Side-chain replacements in a minibinder against the type II restriction enzyme EcoRV

Target sequence: MSLRSDLINALYDENQKYDVCGIISAEGKIYPLGSDTKVLSTIFELFSRPIINKIAEKHGYIVEEPKQQNHYPDFTLYKPSEPNKKIAIDIKTTYTNKENEKIKFTLGGYTSFIRNNTKNIVYPFDQYIAHWIIGYVYTRVATRKSSLKTYNINELNEIPKPYKGVKVFLQDKWVIAGDLAGSGNTTNIGSIHAHYKDFVEGKGIFDSEDEFLDYWRNYERTSQLRNDKYNNISEYRNWIYRGRK

Starting binder sequence: MSDDPVEFDGNDPEWQAAIREHLEEAKPYNAFFLVPLEYEPNAEGGKRKIKRVLLIPIPPRYLRRLQ

A model of the two together, with the target as the first chain:
């Protein structure tokens, strides 16, 4: 069983078992989860860490997390004997308001390490042979008790949860990358805008990782500049056909 | 203290005391995500008692992200 297959299976299995209900303080007070996406993304990151560490150790991989702010990826996996075959893992979270809506993620910056080998990355970009996204999707649940009400240890089933229907996938970044920047943060790569199934099955828009990299290495940050070059995959392919003009 | 999740067995009649003891000893962590793993069969009135619960330590750097 490969590292990737074991990790996918472990993520699926553990995601079925665990349903975080709250936060308990050292003083024994139990708080409900806030509905902010930052809360849910933190849960999924911390939930994924022990799974990644366990599966990596099983396959003889070292796992490293960034020591510096704003450094990619969340996890670097490699064998000491193969330092130029590193695997990057990033954890991303998004939500829907109803089940089966189309989803999208932001997949990290295009102005850093894909354009400059050592910028904002734990190891030089060329030492990585794979870039995996662990994606979490949840359905938001409105709760009237998302304030700072506290609960006792014997009230756990009464705590309202601001989410349901958590789904997880693992996929290559280039396979699920889209051709538009992320909404709100125009320096980040946007994913495809599609259903969960499409991320699992890898139904993306790029023909190869090389095409993905070339697209985002040459993507202009302003619509003014893109209008003279390309705004999407179709225009990019025309731009290539015309000799990058 | 390890970053690993710690599980408590609800079949132990002292499990609530064991959790409180663990929290008192849980330096440097000040907070944990709480995961019910298994409930006793449903009682009338809808309240369910926990048989197994998991605590996931929250590193201090993540606490700033939550507030």
């Amino acid at each position: 069983m490969s590292l990737r297959s074991d990790l996918i299976n472990a993520l699926y299995d553990e995601n079925q078992k665990y349903d975080v209900c709250g936060i308990i303080s050292a003083e024994g007070k139990i708080y409900p989860l806030g509905s902010d996406t930052k809360v849910l993304s933190t849960i999924f990151e911390l939930f994924s860490r022990p799974i990644i560490n366990k599966i990596a150790e099983k396959h003889g991989y070292i796992v490293e997390e960034p020591k510096q702010q704003n450094h990619y990826p969340d996890f670097t996996l490699y064998k000491p004997s193969e330092p130029n075959k590193k695997i990057a893992i990033d954890i991303k979270t998004t939500y829907t308001n109803k089940e089966n809506e189309k989803i999208k993620f932001t997949l990290g910056g295009y102005t850093s390490f894909i354009r400059n080998n050592t910028k904002n990355i734990v190891y030089p970009f060329d030492q990585y042979i794979a870039h995996w996204i662990i994606g979490y999707v949840y359905t938001r649940v409105a709760t009237r008790k998302s304030s700072l009400k506290t609960y006792n240890i014997n009230e756990l089933n009464e705590i309202p949860k601001p989410y349901k229907g958590v789904k997880v996938f693992l996929q290559d970044k280039w396979v699920i990358a889209g051709d538009l920047a992320g909404s709100g943060n125009t320096t980040n790569i946007g994913s495809i805008h599609a259903h969960y199934k499409d991320f699992v099955e890898g139904k993306g828009i790029f023909d190869s990782e090389d095409e993905f990299l070339d697209y985002w290495r040459n993507y202009e940050r302003t619509s003014q500049l893109r209008n003279d070059k390309y705004n999407n995959i179709s225009e990019y392919r025309n731009w290539i056909y015309r000799g990058r003009k | 203290m390890s970053d690993d999740p710690v599980e408590f067995d609800g079949n132990d009649p002292e499990w609530q005391a064991a959790i409180r003891e663990h929290l008192e000893e849980a330096k440097p962590y000040n907070a944990f995500f709480l995961v019910p793993l298994e409930y006793e069969p449903n009682a009338e009135g809808g309240k369910r008692k926990i048989k197994r619960v998991l605590l996931i330590p929250i590193p201090p750097r993540y606490l700033r992200r939550l507030q």

All structures and effects on binding described here were computed predictions, best read as plausible estimates, and none was measured.

(1) For the Leu34Ile + Leu54Tyr candidate, the predicted strength of binding stayed level, and the starting design remained the incumbent. Ile34 kept the backbone hydrogen bonds to target Cys21 and Gly22, while its packing moved from Cys21 toward Gly22 and Ile24. Tyr54 rested on target Tyr18, much as leucine had.

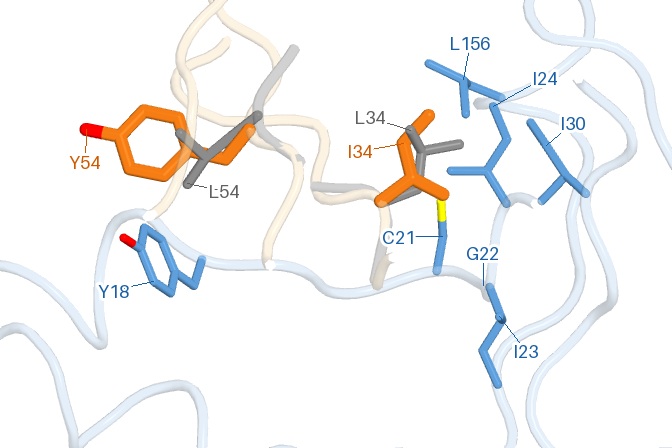
Leu34Ile + Leu54Tyr near target Tyr18, Cys21, Gly22 and Ile24, with old side chains gray, new ones orange and target residues blue. In every panel, a dashed line is a polar contact in that particular model; the description keeps to bonds found in a majority of the models.

(2) Leu34Ile + Leu54Arg was expected to strengthen binding and became the incumbent. Ile34 behaved as before, but Arg54 exchanged packing on target Tyr18 for a salt bridge with target Glu14. Only position 54 distinguished this candidate from the first, suggesting that the charge pair supplied the advantage.

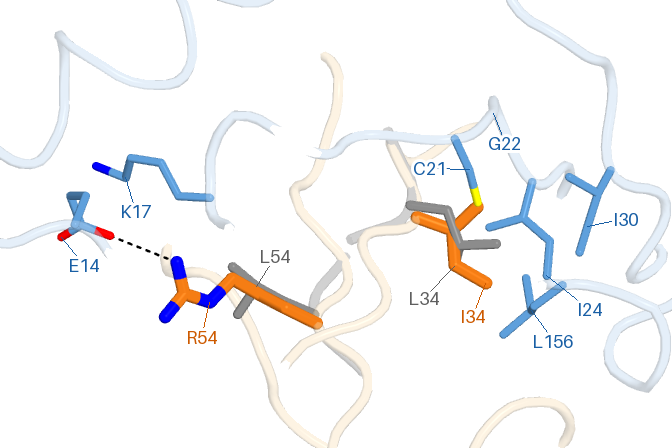
Leu34Ile + Leu54Arg near target Glu14, Cys21, Gly22 and Ile24.

(3) Phe33Tyr + Ile58Met was predicted to be worse. Tyr33 met the same nonpolar target residues as phenylalanine (Val20, Ile23, Leu33, Ile43 and Leu46), and Met58 still lay on target Ile23, although binder Pro59 lost target Leu46. A hydroxyl may have been costly in such oily surroundings, but neither replacement was tested alone.

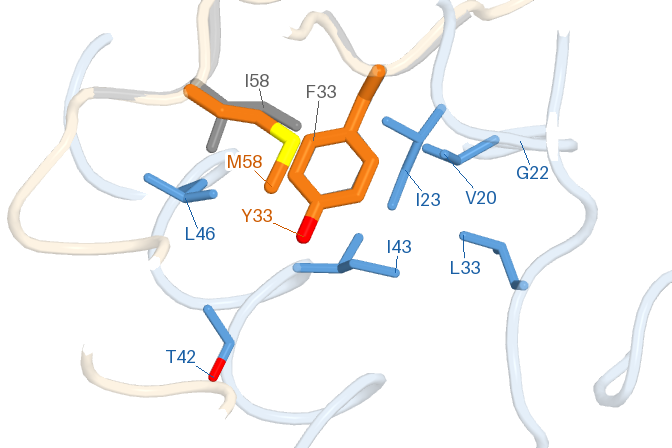
Phe33Tyr + Ile58Met near target Val20, Ile23, Ile43 and Leu46.

(4) When Glu38Gln + Val53Trp was introduced, predicted affinity fell. Position 38 had no lasting target contact in either form. Val53 had only grazed target Leu156, whereas Trp53 reached target Ile153. The bulky ring possibly crowded the binder's first helix, where Trp15 lost target Leu156 and Gln16 lost target Ile153 and Asn154.

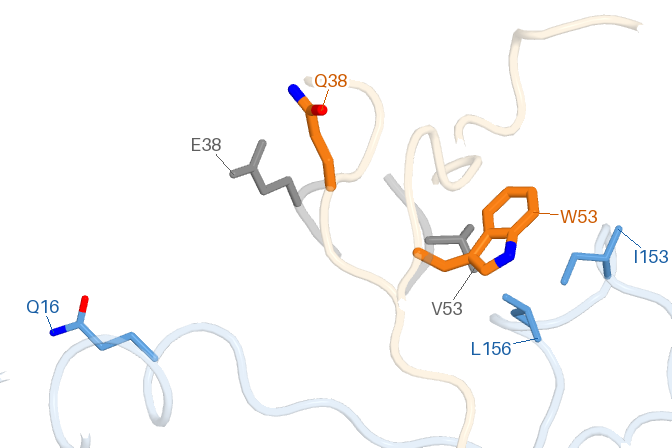
Glu38Gln + Val53Trp near target Ile153 and Leu156.

(5) With Phe33Met in place, modelled binding was stronger, and this candidate became the incumbent. Methionine retained target Val20, Ile43 and Leu46, gave up Ile23 and Leu33, and reached Phe47. Binder Tyr62 also gained a hydrogen bond to target Glu65. A flexible nonpolar chain probably fitted this patch more easily than a rigid ring.

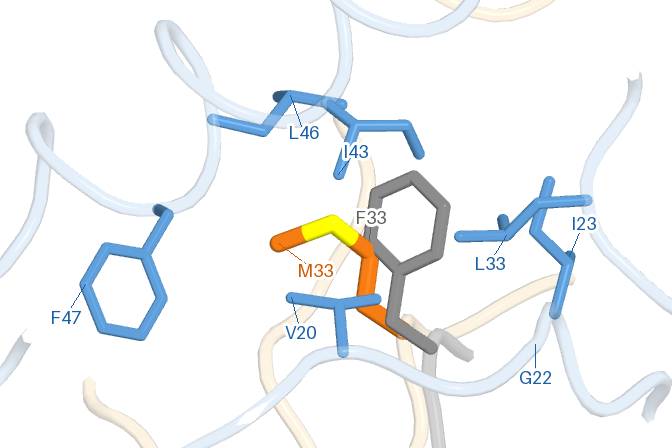
Phe33Met near target Val20, Ile23, Ile43, Leu46 and Phe47.

(6) For Ala31Gly + Pro59Leu, computed binding weakened. Leu59 leaned on target Arg49, which proline had merely brushed. Gly31 remained marginal beside target Ile24, and neighbouring binder Asn30 lost its backbone hydrogen bond to target Ala26. Both replacements allow more backbone motion and may have loosened their loops.

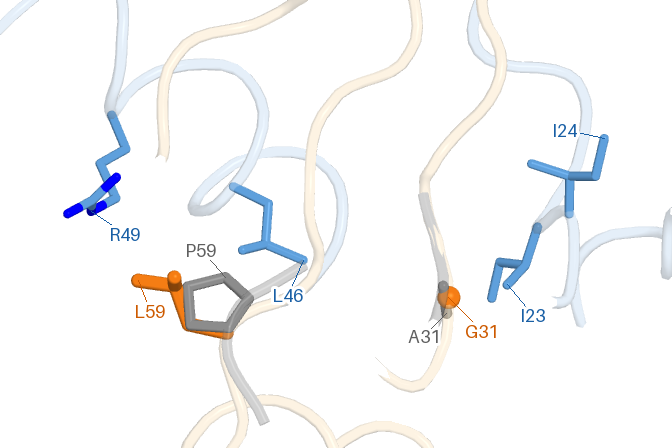
Ala31Gly + Pro59Leu near target Ile24, Leu46 and Arg49.

(7) Glu7Pro + Val35Asp was expected to weaken binding greatly. Val35, in the binder's second strand, had covered target Tyr18 and Val20. Asp35 hydrogen-bonded to the backbone of target Asp19 and Val20 but left Tyr18, and burying its charge was plausibly expensive. Pro7 made little contact, yet may have disturbed the binder's N-terminus, where Asp3 and Pro5 lost target Arg49 and Pro50, respectively.

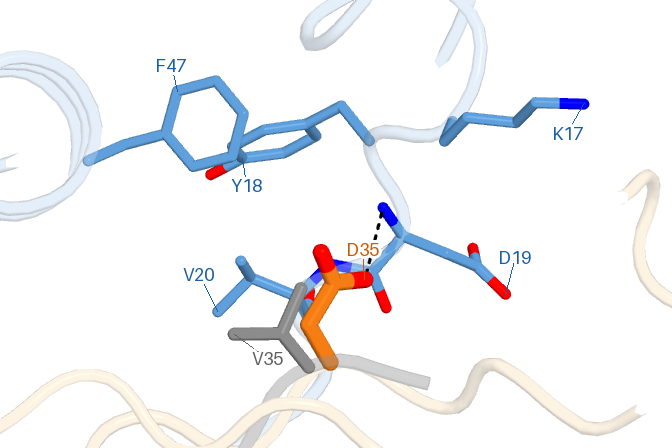
Val35Asp near target Tyr18, Asp19 and Val20.

(8) For Ile56Met + Pro59Ile, the prediction was unfavorable. Ile56 had spanned target Phe47 and Pro50, while Met56 kept only Phe47. Ile59 settled on target Arg49, but binder Val35, Leu37 and Arg54 all lost contacts with target Tyr18. Both candidates lacking Pro59 thus fared worse, hinting at a structural role, although each carried another replacement.

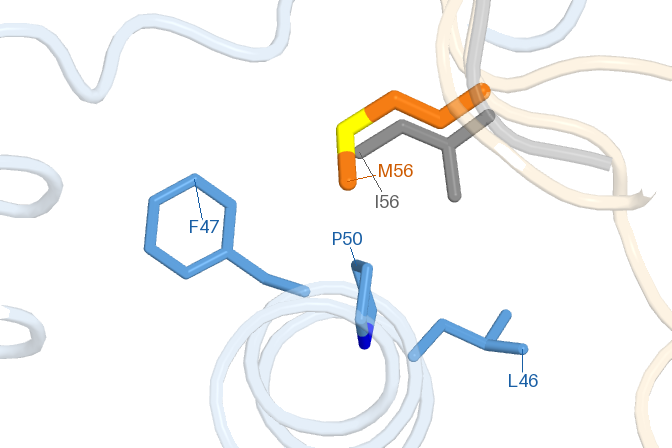
Ile56Met near target Leu46, Phe47 and Pro50.

(9) When Ile34Phe + Leu37Trp entered the binder, predicted affinity fell sharply. Phe34 reproduced the contacts of isoleucine, while Trp37 moved from target Lys17 and Tyr18 to Cys21. Farther away, binder Asp3, Pro5 and Trp15 lost target Arg49, Pro50 and Ile153, respectively. Two large rings on one strand may have changed how the whole binder sat.

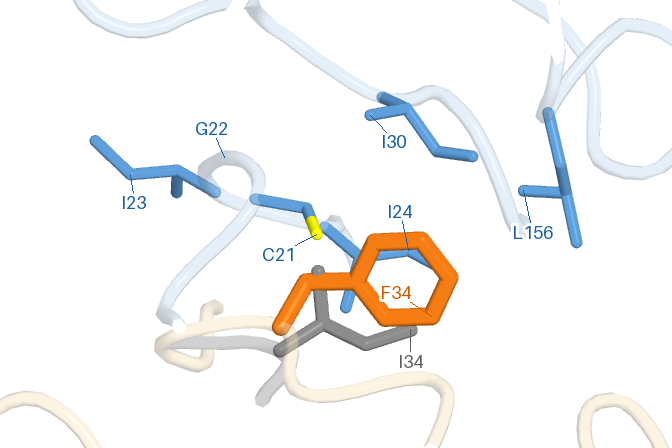
Ile34Phe near target Cys21, Gly22, Ile24, Ile30 and Leu156.

(10) With Arg52Leu + Arg64Lys in place, modelled binding was about the same, and the incumbent was retained. Leu52 substituted nonpolar packing for a hydrogen bond to target Tyr18, apparently an even exchange. Position 64 engaged the target steadily with neither side chain.

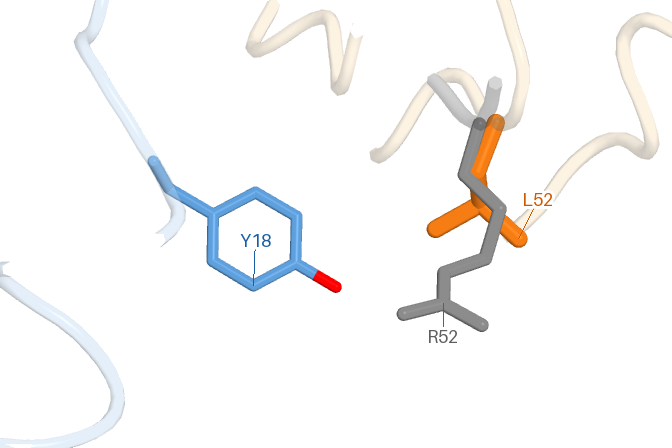
Arg52Leu beside target Tyr18.

(11) For Phe32Tyr + Pro36Ala, predicted binding grew far stronger, giving a new incumbent. Tyr32 lay against target Ile23 and Ser25, and Ala36 contacted target Tyr18 and Val20 instead of Cys21 and Leu156. The strand pairing slipped by one residue: the backbone bond to target Ile24 passed from binder position 32 to Met33, and that to target Ala26 from Asn30 to Ala31. Ile34 now occupied the Val20/Ile43/Leu46 patch, Val35 paired with target Cys21 and Gly22, and Leu37 with target Asp19. Proline lacks a backbone NH and distorts strands, so its removal may have permitted this longer pairing, although Tyr32 could also have contributed.

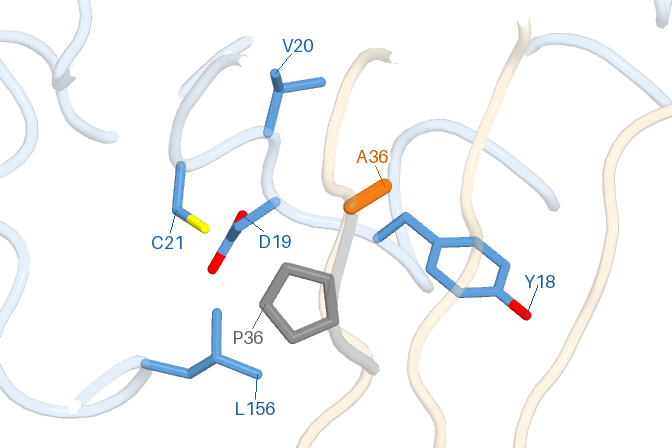
Pro36Ala near target Tyr18, Val20, Cys21 and Leu156.

(12) Met33Gly + Ile56Arg was expected to weaken binding. Gly33 preserved the backbone bond to target Ile24 but lost the side-chain packing there. Arg56 kept target Phe47 and Pro50 and added a salt bridge to Glu14 and a hydrogen bond to the Phe47 backbone. However, binder Ile34 lost target Val20 and Ile43, and the polar gains seemingly could not offset the missing nonpolar contact.

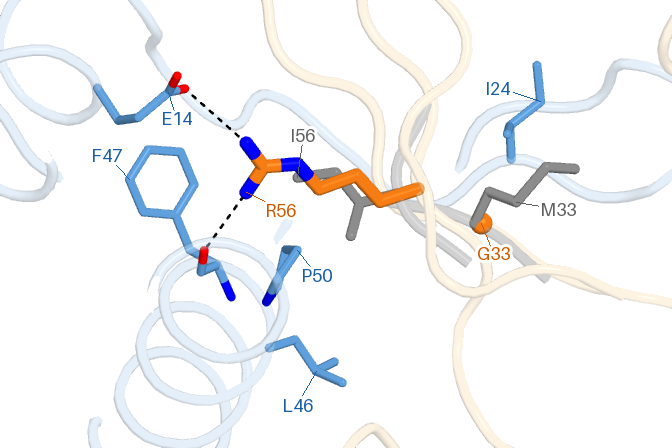
Met33Gly + Ile56Arg near target Glu14, Ile24, Phe47 and Pro50.

(13) For Arg20Ala, the prediction was no appreciable difference, and the incumbent stood. Arg20, on the binder's first helix, had rested on target Ile153, whereas alanine made no persistent contact. That interaction therefore appeared dispensable.

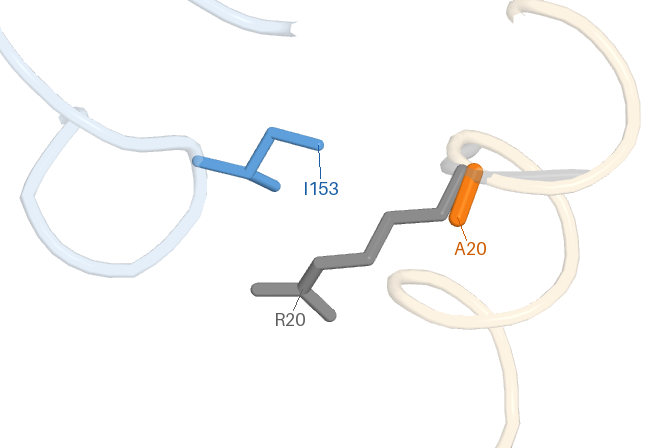
Arg20Ala beside target Ile153.

(14) When Arg20Glu + Leu55Lys was introduced, computed affinity declined. Glu20 still contacted target Ile153, and Lys55, like leucine, only skimmed target Ile24, so these contacts did not explain the result. Elsewhere, binder Ile34 traded target Ile43 for Phe47, Val35 lost target Gly22, and Arg48 approached the like-charged target Lys161.

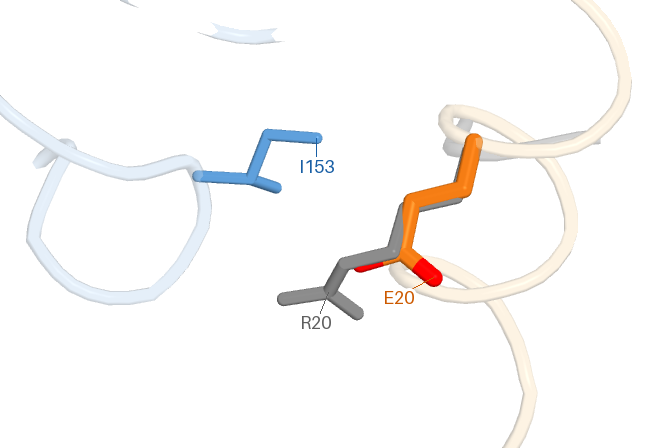
Arg20Glu beside target Ile153.

(15) With Ala26Ile + Arg52Tyr in place, predicted binding was about equal to that of the incumbent, which was kept. Binder Ile26 and Tyr52 turned glancing contacts with target Ala26 and Tyr18, respectively, into closer packing. Extra contact at these sites apparently mattered little.

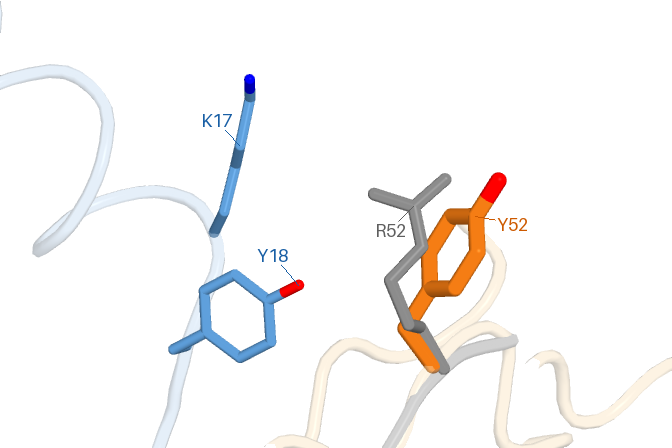
Arg52Tyr near target Lys17 and Tyr18.

The best design was candidate 11, carrying Phe32Tyr + Phe33Met + Leu34Ile + Pro36Ala + Leu54Arg. It was predicted to bind far better than the starting design, with a confidently modelled interface.

Final binder sequence: MSDDPVEFDGNDPEWQAAIREHLEEAKPYNAYMIVALEYEPNAEGGKRKIKRVRLIPIPPRYLRRLQ

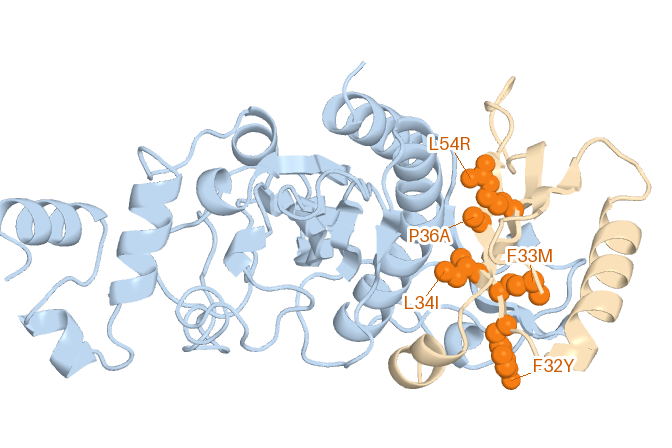
The final complex, with the target pale blue, the binder pale orange and side chains differing from the start as orange spheres.

Overall, the predictions favored extended backbone pairing between binder residues 31–37 and the target segment from Asp19 to Ala26, with tyrosine at 32 and alanine rather than proline at 36. Medium-sized nonpolar side chains suited this strand: Met33 and Val35 against target Ile24, Ile34 against Val20, Ile43 and Leu46, and Leu37 against Cys21 and Leu156. Around it, the favored design placed arginine at 54 opposite target Glu14, Ile56 over target Phe47 and Pro50, and Ile58, Tyr62 and Leu66 along the target helix bearing Thr42 and Leu46. Binder Asp3 and Arg65 formed salt bridges with target Arg49 and Glu45, respectively, while Trp15 and Gln16 covered the target's Ile153–Leu156 region.

Binder positions 26, 52 and 64 tolerated the replacements tried, and position 20 tolerated alanine. The predictions disfavored candidates with aspartate at 35, glycine at 31 or 33, large rings at 34, 37 or 53, or no proline at 59. These cautions all came from paired replacements, most made before the strand shifted, and so remained tentative for any single position.